# Mutating a minibinder against a Pandoraea repressor

An arginine on one of the target's helices meets two acidic side chains of the starting design, a 74-residue minibinder. The target is the multidrug resistance operon repressor from Pandoraea. Nothing here is measured: all structures and outcomes are computed predictions.

Target sequence: MSEPPVSVSPTAPTSQPDAPHGDPPRNAYDIDDSLGYLVARVRQLILAELTKETSQYGLTSTQATMLYKVATGKSKTAADLARDYCIDASAVTRLLDRLEAHGLLERERSKMDRRTVNLSATEAGHAMADRMPDIFVRAADHLLQGFTPEEVGFLKSLLRRVIVNGEAG

Starting binder: HLSEEEKQKELKKLIKEQEQDIANFLNKQKASPAFRKKFRELMAQLRKEAKTKEEASEMFDKIMDYFILQLLPQ

Here is the predicted structure of the unmutated complex.
Amino acid sequence: MSEPPVSVSPTAPTSQPDAPHGDPPRNAYDIDDSLGYLVARVRQLILAELTKETSQYGLTSTQATMLYKVATGKSKTAADLARDYCIDASAVTRLLDRLEAHGLLERERSKMDRRTVNLSATEAGHAMADRMPDIFVRAADHLLQGFTPEEVGFLKSLLRRVIVNGEAG
Amino acid sequence: HLSEEEKQKELKKLIKEQEQDIANFLNKQKASPAFRKKFRELMAQLRKEAKTKEEASEMFDKIMDYFILQLLPQ
Repeated sequence: MSEPPVSVSPTAPTSQPDAPHGDPPRNAYDIDDSLGYLVARVRQLILAELTKETSQYGLTSTQATMLYKVATGKSKTAADLARDYCIDASAVTRLLDRLEAHGLLERERSKMDRRTVNLSATEAGHAMADRMPDIFVRAADHLLQGFTPEEVGFLKSLLRRVIVNGEAG
Repeated sequence: HLSEEEKQKELKKLIKEQEQDIANFLNKQKASPAFRKKFRELMAQLRKEAKTKEEASEMFDKIMDYFILQLLPQ
């Protein structure tokens, strides 16, 4: 009979990842200063600010952005949303049920193709969607408080360069 | 005009249907075991805390939002 594992004091192996670009050498590695951690943390904060703003209207950020795409014509059918969000039609239907219950969106099956479910924003839906640009700006402004326009522009340019490198590879 | 028994039946049905929607999304995104563990924990919390269909729906909306935000590019 073996003893319970509770008596083992595991020594965690050194788990520092290789950091081919932008990260310090292995022995000086600080995960909180790594590019990957910093980007992930910033993304989480941006999304939290967006969600805080949209929750004032009883919506998740996903529900609000879905409505915005419909109201601006970027997504016209339920199938468009399913592709945009990589979700099943049943999940799209349930998300649309909530937007429709909020009085923000309407569904109509196409007379020309009954497989197509057309989406339109209601008057209230357009009013909510009209708020979304200000919501995006306010979320960013909080996180960029104290930055100059030049610092913001430089930050964006550096991020674009990283993205170009990643997509080229 | 629903009885308490009918309300609980509707709640269980809603939870099952929306749990499947999230599971299908995670499968489509080839979510890691860590995300699948988080999903099970969130569903366990939802089953413990949601008393009404409305509460469950609000919690599901937040759970789906979390996974969409984590697993899709914005």

That arginine is the target's Arg94. Each step mutates the reference, meaning the best binder so far.

## Step 1: F35H

Problem: Phe35, in the binder's second helix, has no lasting target contact. How would F35H change engagement with the target?

Solution: Predicted engagement is much stronger, and F35H enters the reference. His35 makes no lasting contact either, but the binder's Phe60 and Asp61 now pack against the target's Leu95, while its Ile68 leaves the target's Thr62. The benefit is presumably indirect, perhaps a shift in how the helices settle.

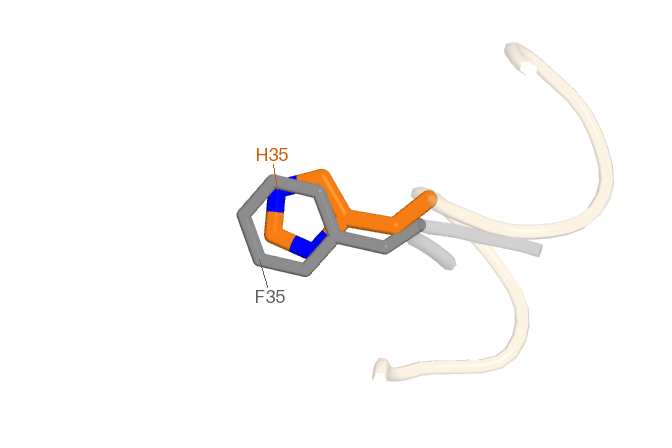
F35H, with the old side chain gray and the new one orange; target residues, blue in other close-ups, are too distant to appear. The close-ups each come from a single predicted structure, whose polar contacts are dashed; only those that persist from model to model count as bonds in the text.

## Step 2: E17Y+F25A

Problem: In the binder's first helix, Glu17 forms a salt bridge with the target's Arg94, and Phe25 rests against the target's Cys86 and Ile87. Should E17Y+F25A go into affinity maturation?

Solution: No; predicted binding is far worse, so the reference stands. No reliable binding pose emerges. Losing the charge pair or the ring's hydrophobic packing could be responsible.

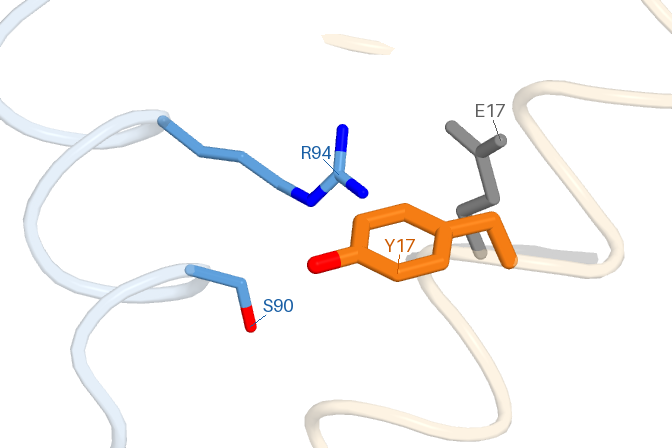
E17Y overlaid on the reference pose, with the target's Ser90 and Arg94.

## Step 3: F60Y

Problem: Phe60, in the binder's third helix, lies against the target's Arg94 and Leu95. With F60Y, would the complex be more or less stable?

Solution: It is predicted to be about equally stable, and Phe60 stays. Tyr60 keeps Arg94 but loses Leu95. Also gone are binder Gln18's packing on Arg94, Asp61's on Leu95, and Asp65's hydrogen bond to the target's Ser61. These contacts appear dispensable while an aromatic ring remains against Arg94.

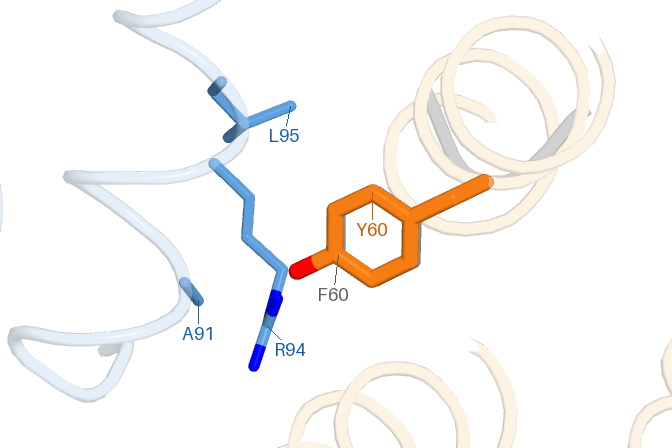
F60Y with the target's Ala91, Arg94 and Leu95.

## Step 4: D61Y+L69D

Problem: In the binder's third helix, Asp61 pairs with the target's Arg98, hydrogen-bonds to Gln63, and packs against Gln63 and Leu95. Binder Leu69 touches the target's Leu47 and hydrogen-bonds through its backbone to Arg43. What would D61Y+L69D do to engagement?

Solution: Modelled engagement weakens sharply, and neither mutation is kept. The binder's placement becomes uncertain. Tyrosine cannot replace the salt bridge, and a charge beside Leu47 may be costly, but the effects cannot be separated.

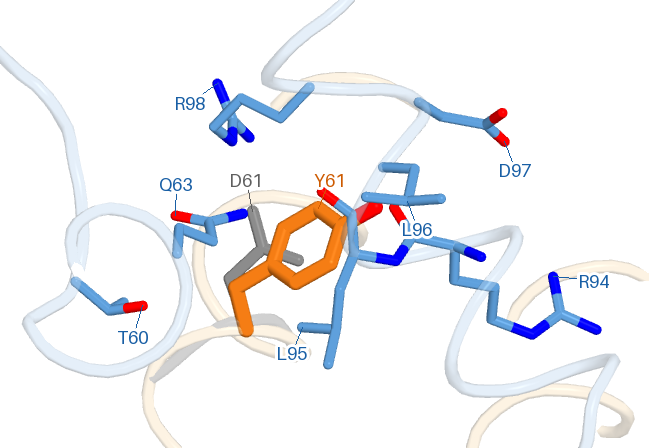
D61Y overlaid on the reference pose, with target residues including Gln63, Leu95 and Arg98.

## Step 5: K28F+D61E

Problem: Lys28, in the binder's first helix, pairs with the target's Asp88, while binder Asp61 engages the target's Gln63, Leu95 and Arg98. Is K28F+D61E worth taking into affinity maturation?

Solution: No; it is predicted to undermine binding severely, and the reference is unchanged. The model finds no convincing arrangement. Glutamate preserves the charge but may be too long, while phenylalanine gives up the pairing with Asp88. Either could account for the result.

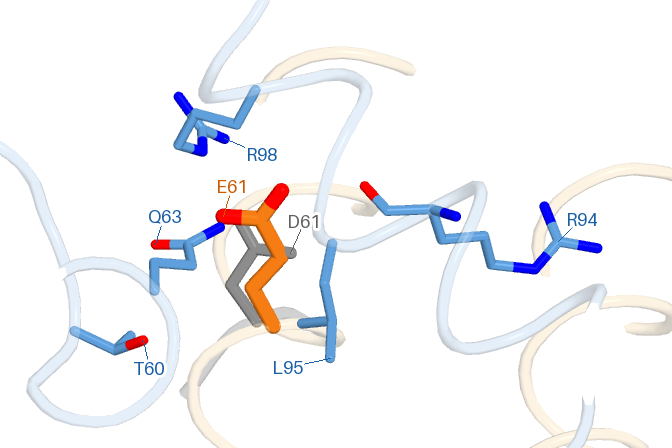
D61E overlaid on the reference pose, with target residues including Gln63 and Arg98.

## Step 6: E5A+L69N

Problem: The binder's Glu5, early in its first helix, has no steady target contact. Its Leu69 meets the target's Arg43 and Leu47. How would E5A+L69N affect the complex's stability?

Solution: The complex is predicted to be more stable, and both mutations join the reference. Asn69 retains the backbone hydrogen bond and Leu47 packing, and adds a hydrogen bond to the target's Ser61. Ala5 makes no steady contact. A neutral amide plausibly suits this partly polar spot, though neither mutation is tested alone.

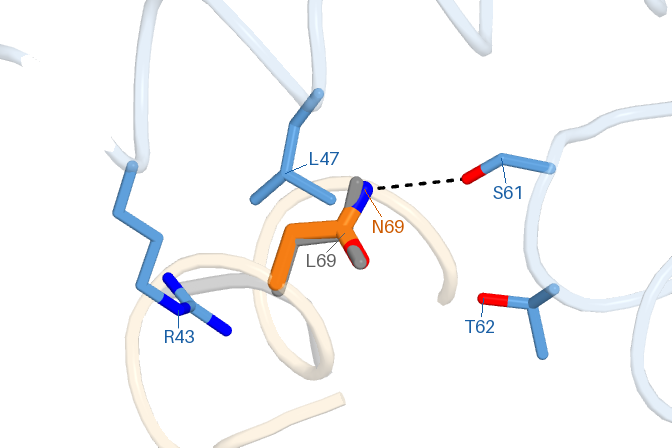
L69N with the target's Arg43, Leu47, Ser61 and Thr62.

## Step 7: K28M

Problem: In the current reference, binder Lys28 only grazes the target's Cys86 and Ile87. How would K28M change engagement?

Solution: Predicted engagement weakens, so lysine stays. Met28 packs against Ile87, but that evidently does not compensate. Lysine's charge may help near the target's Asp88, its partner in earlier models, even without a steady salt bridge.

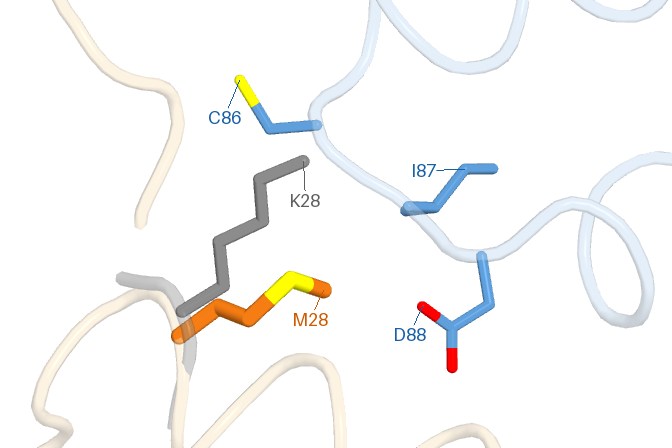
K28M with the target's Cys86, Ile87 and Asp88.

## Step 8: E17R

Problem: The binder's Glu17 forms a salt bridge with the target's Arg94. Should E17R go into affinity maturation?

Solution: No; predicted binding declines, and Glu17 remains. Arg17 only brushes Arg94, although binder Asp65 gains packing against the target's Thr62. Replacing an attractive charge pair with two positive charges is the likely cost.

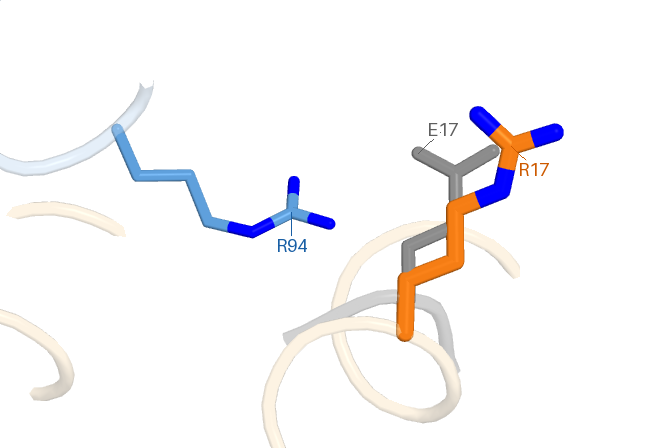
E17R with the target's Arg94.

## Step 9: P73Q

Problem: Pro73, in the binder's C-terminal loop, lightly touches the target's Arg43. Would P73Q make the complex more or less stable?

Solution: Predicted stability is about the same, and the reference keeps proline. Gln73 has no persistent target contact, suggesting that this peripheral position contributes little.

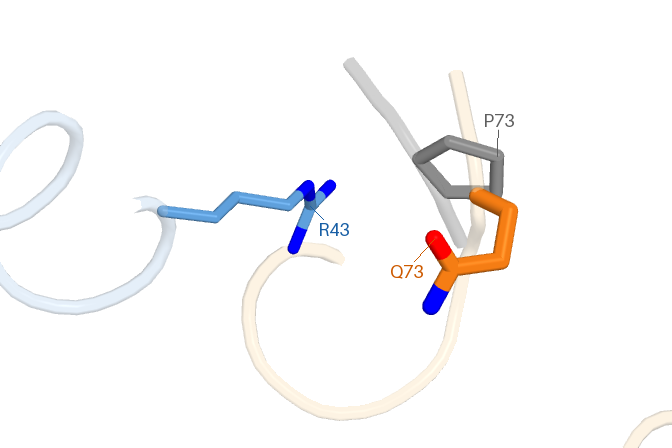
P73Q with the target's Arg43.

## Step 10: D21R+K28R

Problem: Asp21, in the binder's first helix, pairs with the target's Arg94, hydrogen-bonds to Ser90, packs against Ser90 and Ala91, and lies near the like-charged Asp88. Binder Lys28 skims the target's Cys86 and Ile87. How would D21R+K28R alter engagement?

Solution: Computed engagement is far weaker, and both mutations are dropped. No dependable pose is found. A bulky positive residue facing Arg94 is the likelier culprit, since K28R conserves charge, but this step cannot establish that.

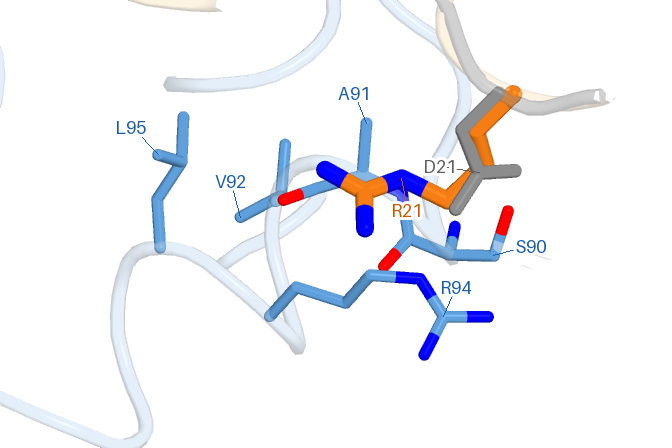
D21R overlaid on the reference pose, with target residues including Ser90, Ala91 and Arg94.

## Step 11: E58D+M64E

Problem: In the binder's third helix, Glu58 packs and pairs with the target's Arg98, while Met64 rests on the target's Leu95. Does E58D+M64E belong in affinity maturation?

Solution: No; predicted binding falls steeply, so the reference holds. Asp58 keeps the salt bridge without the packing. Glu64 still touches Leu95 and now pairs with the target's Arg94.

Elsewhere, the binder's Gln18 and Ser57 backbone gain hydrogen bonds to Arg94, and its Lys28 packs on the target's Asp88. However, binder Glu17 loses Arg94, and Asp21 loses its hydrogen bond to the target's Ser90 while moving away from Asp88. Glu64 may divert Arg94 and put charge against a hydrophobic surface, though E58D could also contribute.

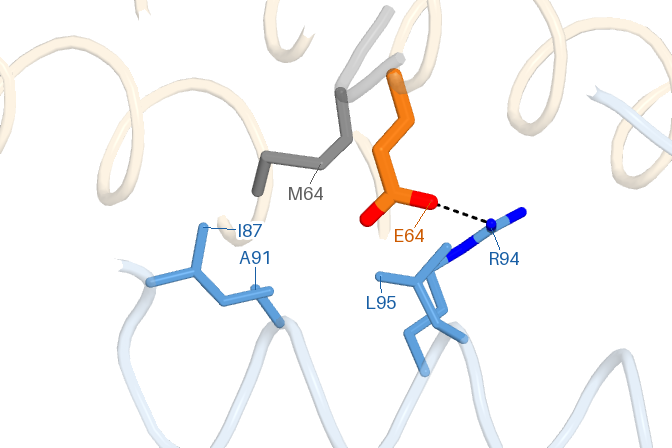
M64E with the target's Ile87, Ala91, Arg94 and Leu95.

## Step 12: I68M

Problem: Ile68, in the binder's third helix, packs against the target's Tyr85. With I68M, would the complex gain or lose stability?

Solution: It is predicted to be less stable, and isoleucine is retained. Met68 reaches the target's Thr62 and Ile87 as well as Tyr85, so contacts alone do not explain the decline. A compact, branched side chain may fit better than a long, flexible one.

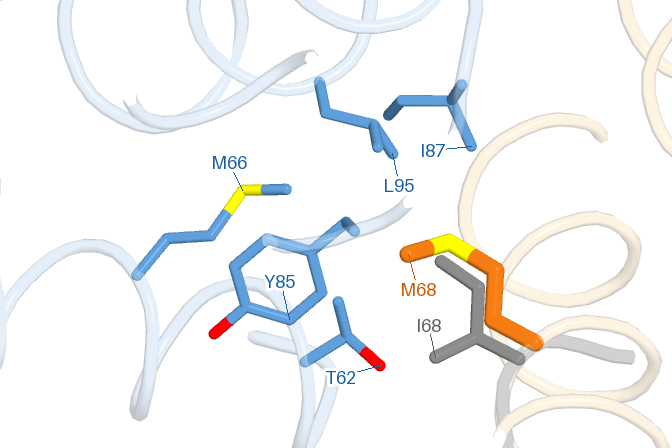
I68M with target residues including Thr62, Tyr85 and Ile87.

## Step 13: D61Q

Problem: The binder's Asp61 pairs with the target's Arg98, and both hydrogen-bonds to and packs against Gln63. How would D61Q change engagement?

Solution: Predicted engagement collapses, and Asp61 stays. The binder has no trustworthy pose. Glutamine is both longer and uncharged. This single mutation, alongside the paired trials of tyrosine and glutamate, suggests that the site favors a short acid.

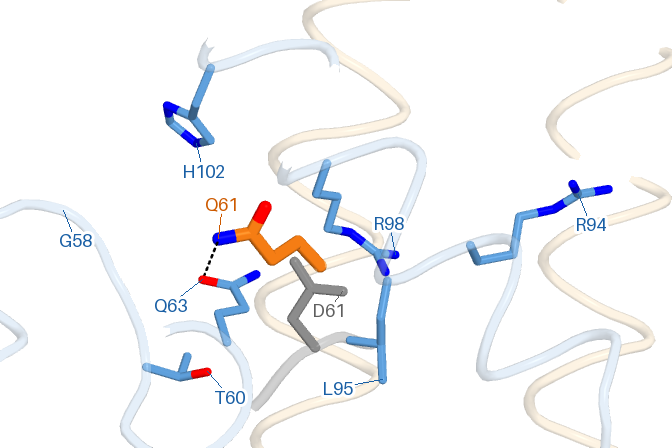
D61Q with target residues including Gln63, Leu95 and Arg98.

## Step 14: S57T

Problem: Ser57, in the binder's third helix, makes only glancing contact with the target's Arg98. Should S57T go into affinity maturation?

Solution: No; it is predicted to reduce binding, so serine remains. Thr57 touches Arg98 just as lightly, leaving the result unexplained by contacts. Threonine's branching may suit the helix less well.

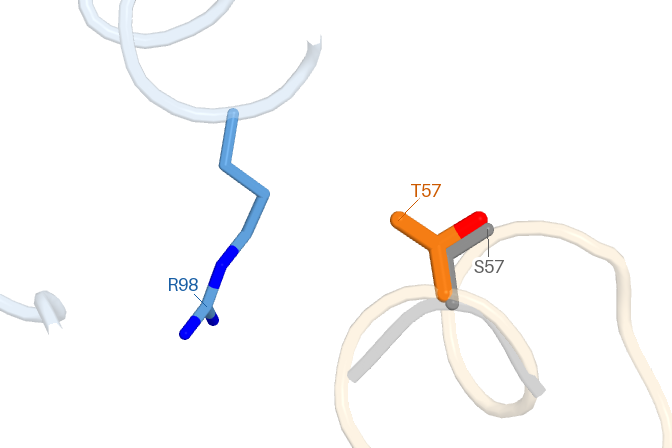
S57T with the target's Arg98.

## Step 15: Q29M

Problem: Gln29, in the binder's first helix, just reaches the target's Cys86. Would Q29M make the complex more or less stable?

Solution: It is predicted to be more stable, and Q29M enters the reference. Met29 also only grazes Cys86, so no new contact explains the gain. A nonpolar side chain may be more comfortable beside this cysteine.

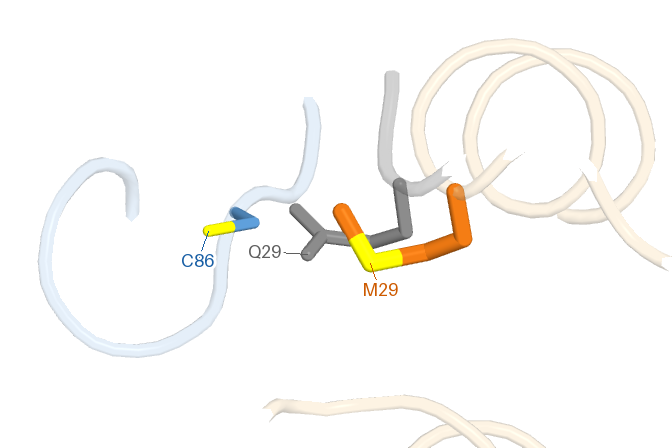
Q29M with the target's Cys86.

## The final design

The best design carries E5A+Q29M+F35H+L69N. Its predicted binding is far better than that of the starting binder, and its interface is modelled with confidence.

Final binder: HLSEAEKQKELKKLIKEQEQDIANFLNKMKASPAHRKKFRELMAQLRKEAKTKEEASEMFDKIMDYFINQLLPQ

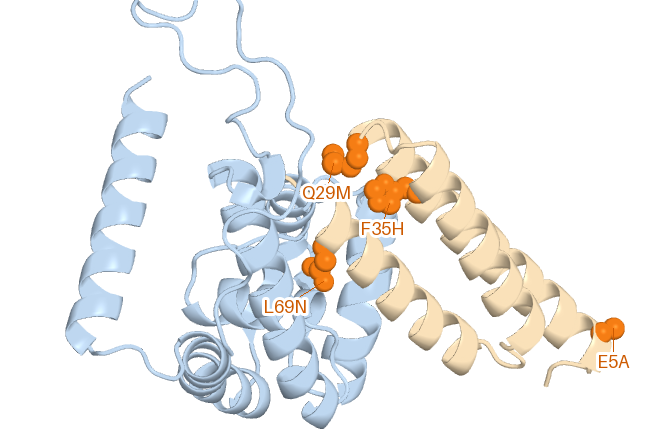
The final complex, with the target pale blue, the binder pale orange and the mutated side chains as orange spheres.

## What this target wants

The predictions favor acids facing the target's arginines: binder Glu17 and Asp21 at Arg94, and Glu58 and Asp61 at Arg98. Asp61 has the clearest support from a single mutation. Binder Lys28 complements the target's Asp88, while binder Asp65, never mutated, hydrogen-bonds to the target's Ser61 and Thr62.

Nonpolar packing completes the modelled interface. The binder's Phe25, Ile68 and Leu72 cover the target's Tyr85 to Ile87 stretch, and its Phe60 and Met64 meet Leu95. Tyrosine is tolerated at binder position 60. The predictions also favor the binder's His35 and Met29, despite little or no direct contact, and Asn69 together with Ala5, although Asn69's hydrogen bond to Ser61 is absent from the final model.

They argue against positive charge facing Arg94, replacing Asp61, and threonine at binder position 57. Charge at binder position 64 is suspect, though tested only in combination. Extra contacts alone are a poor guide: methionine at binder position 28 or 68 adds packing yet lowers predicted binding.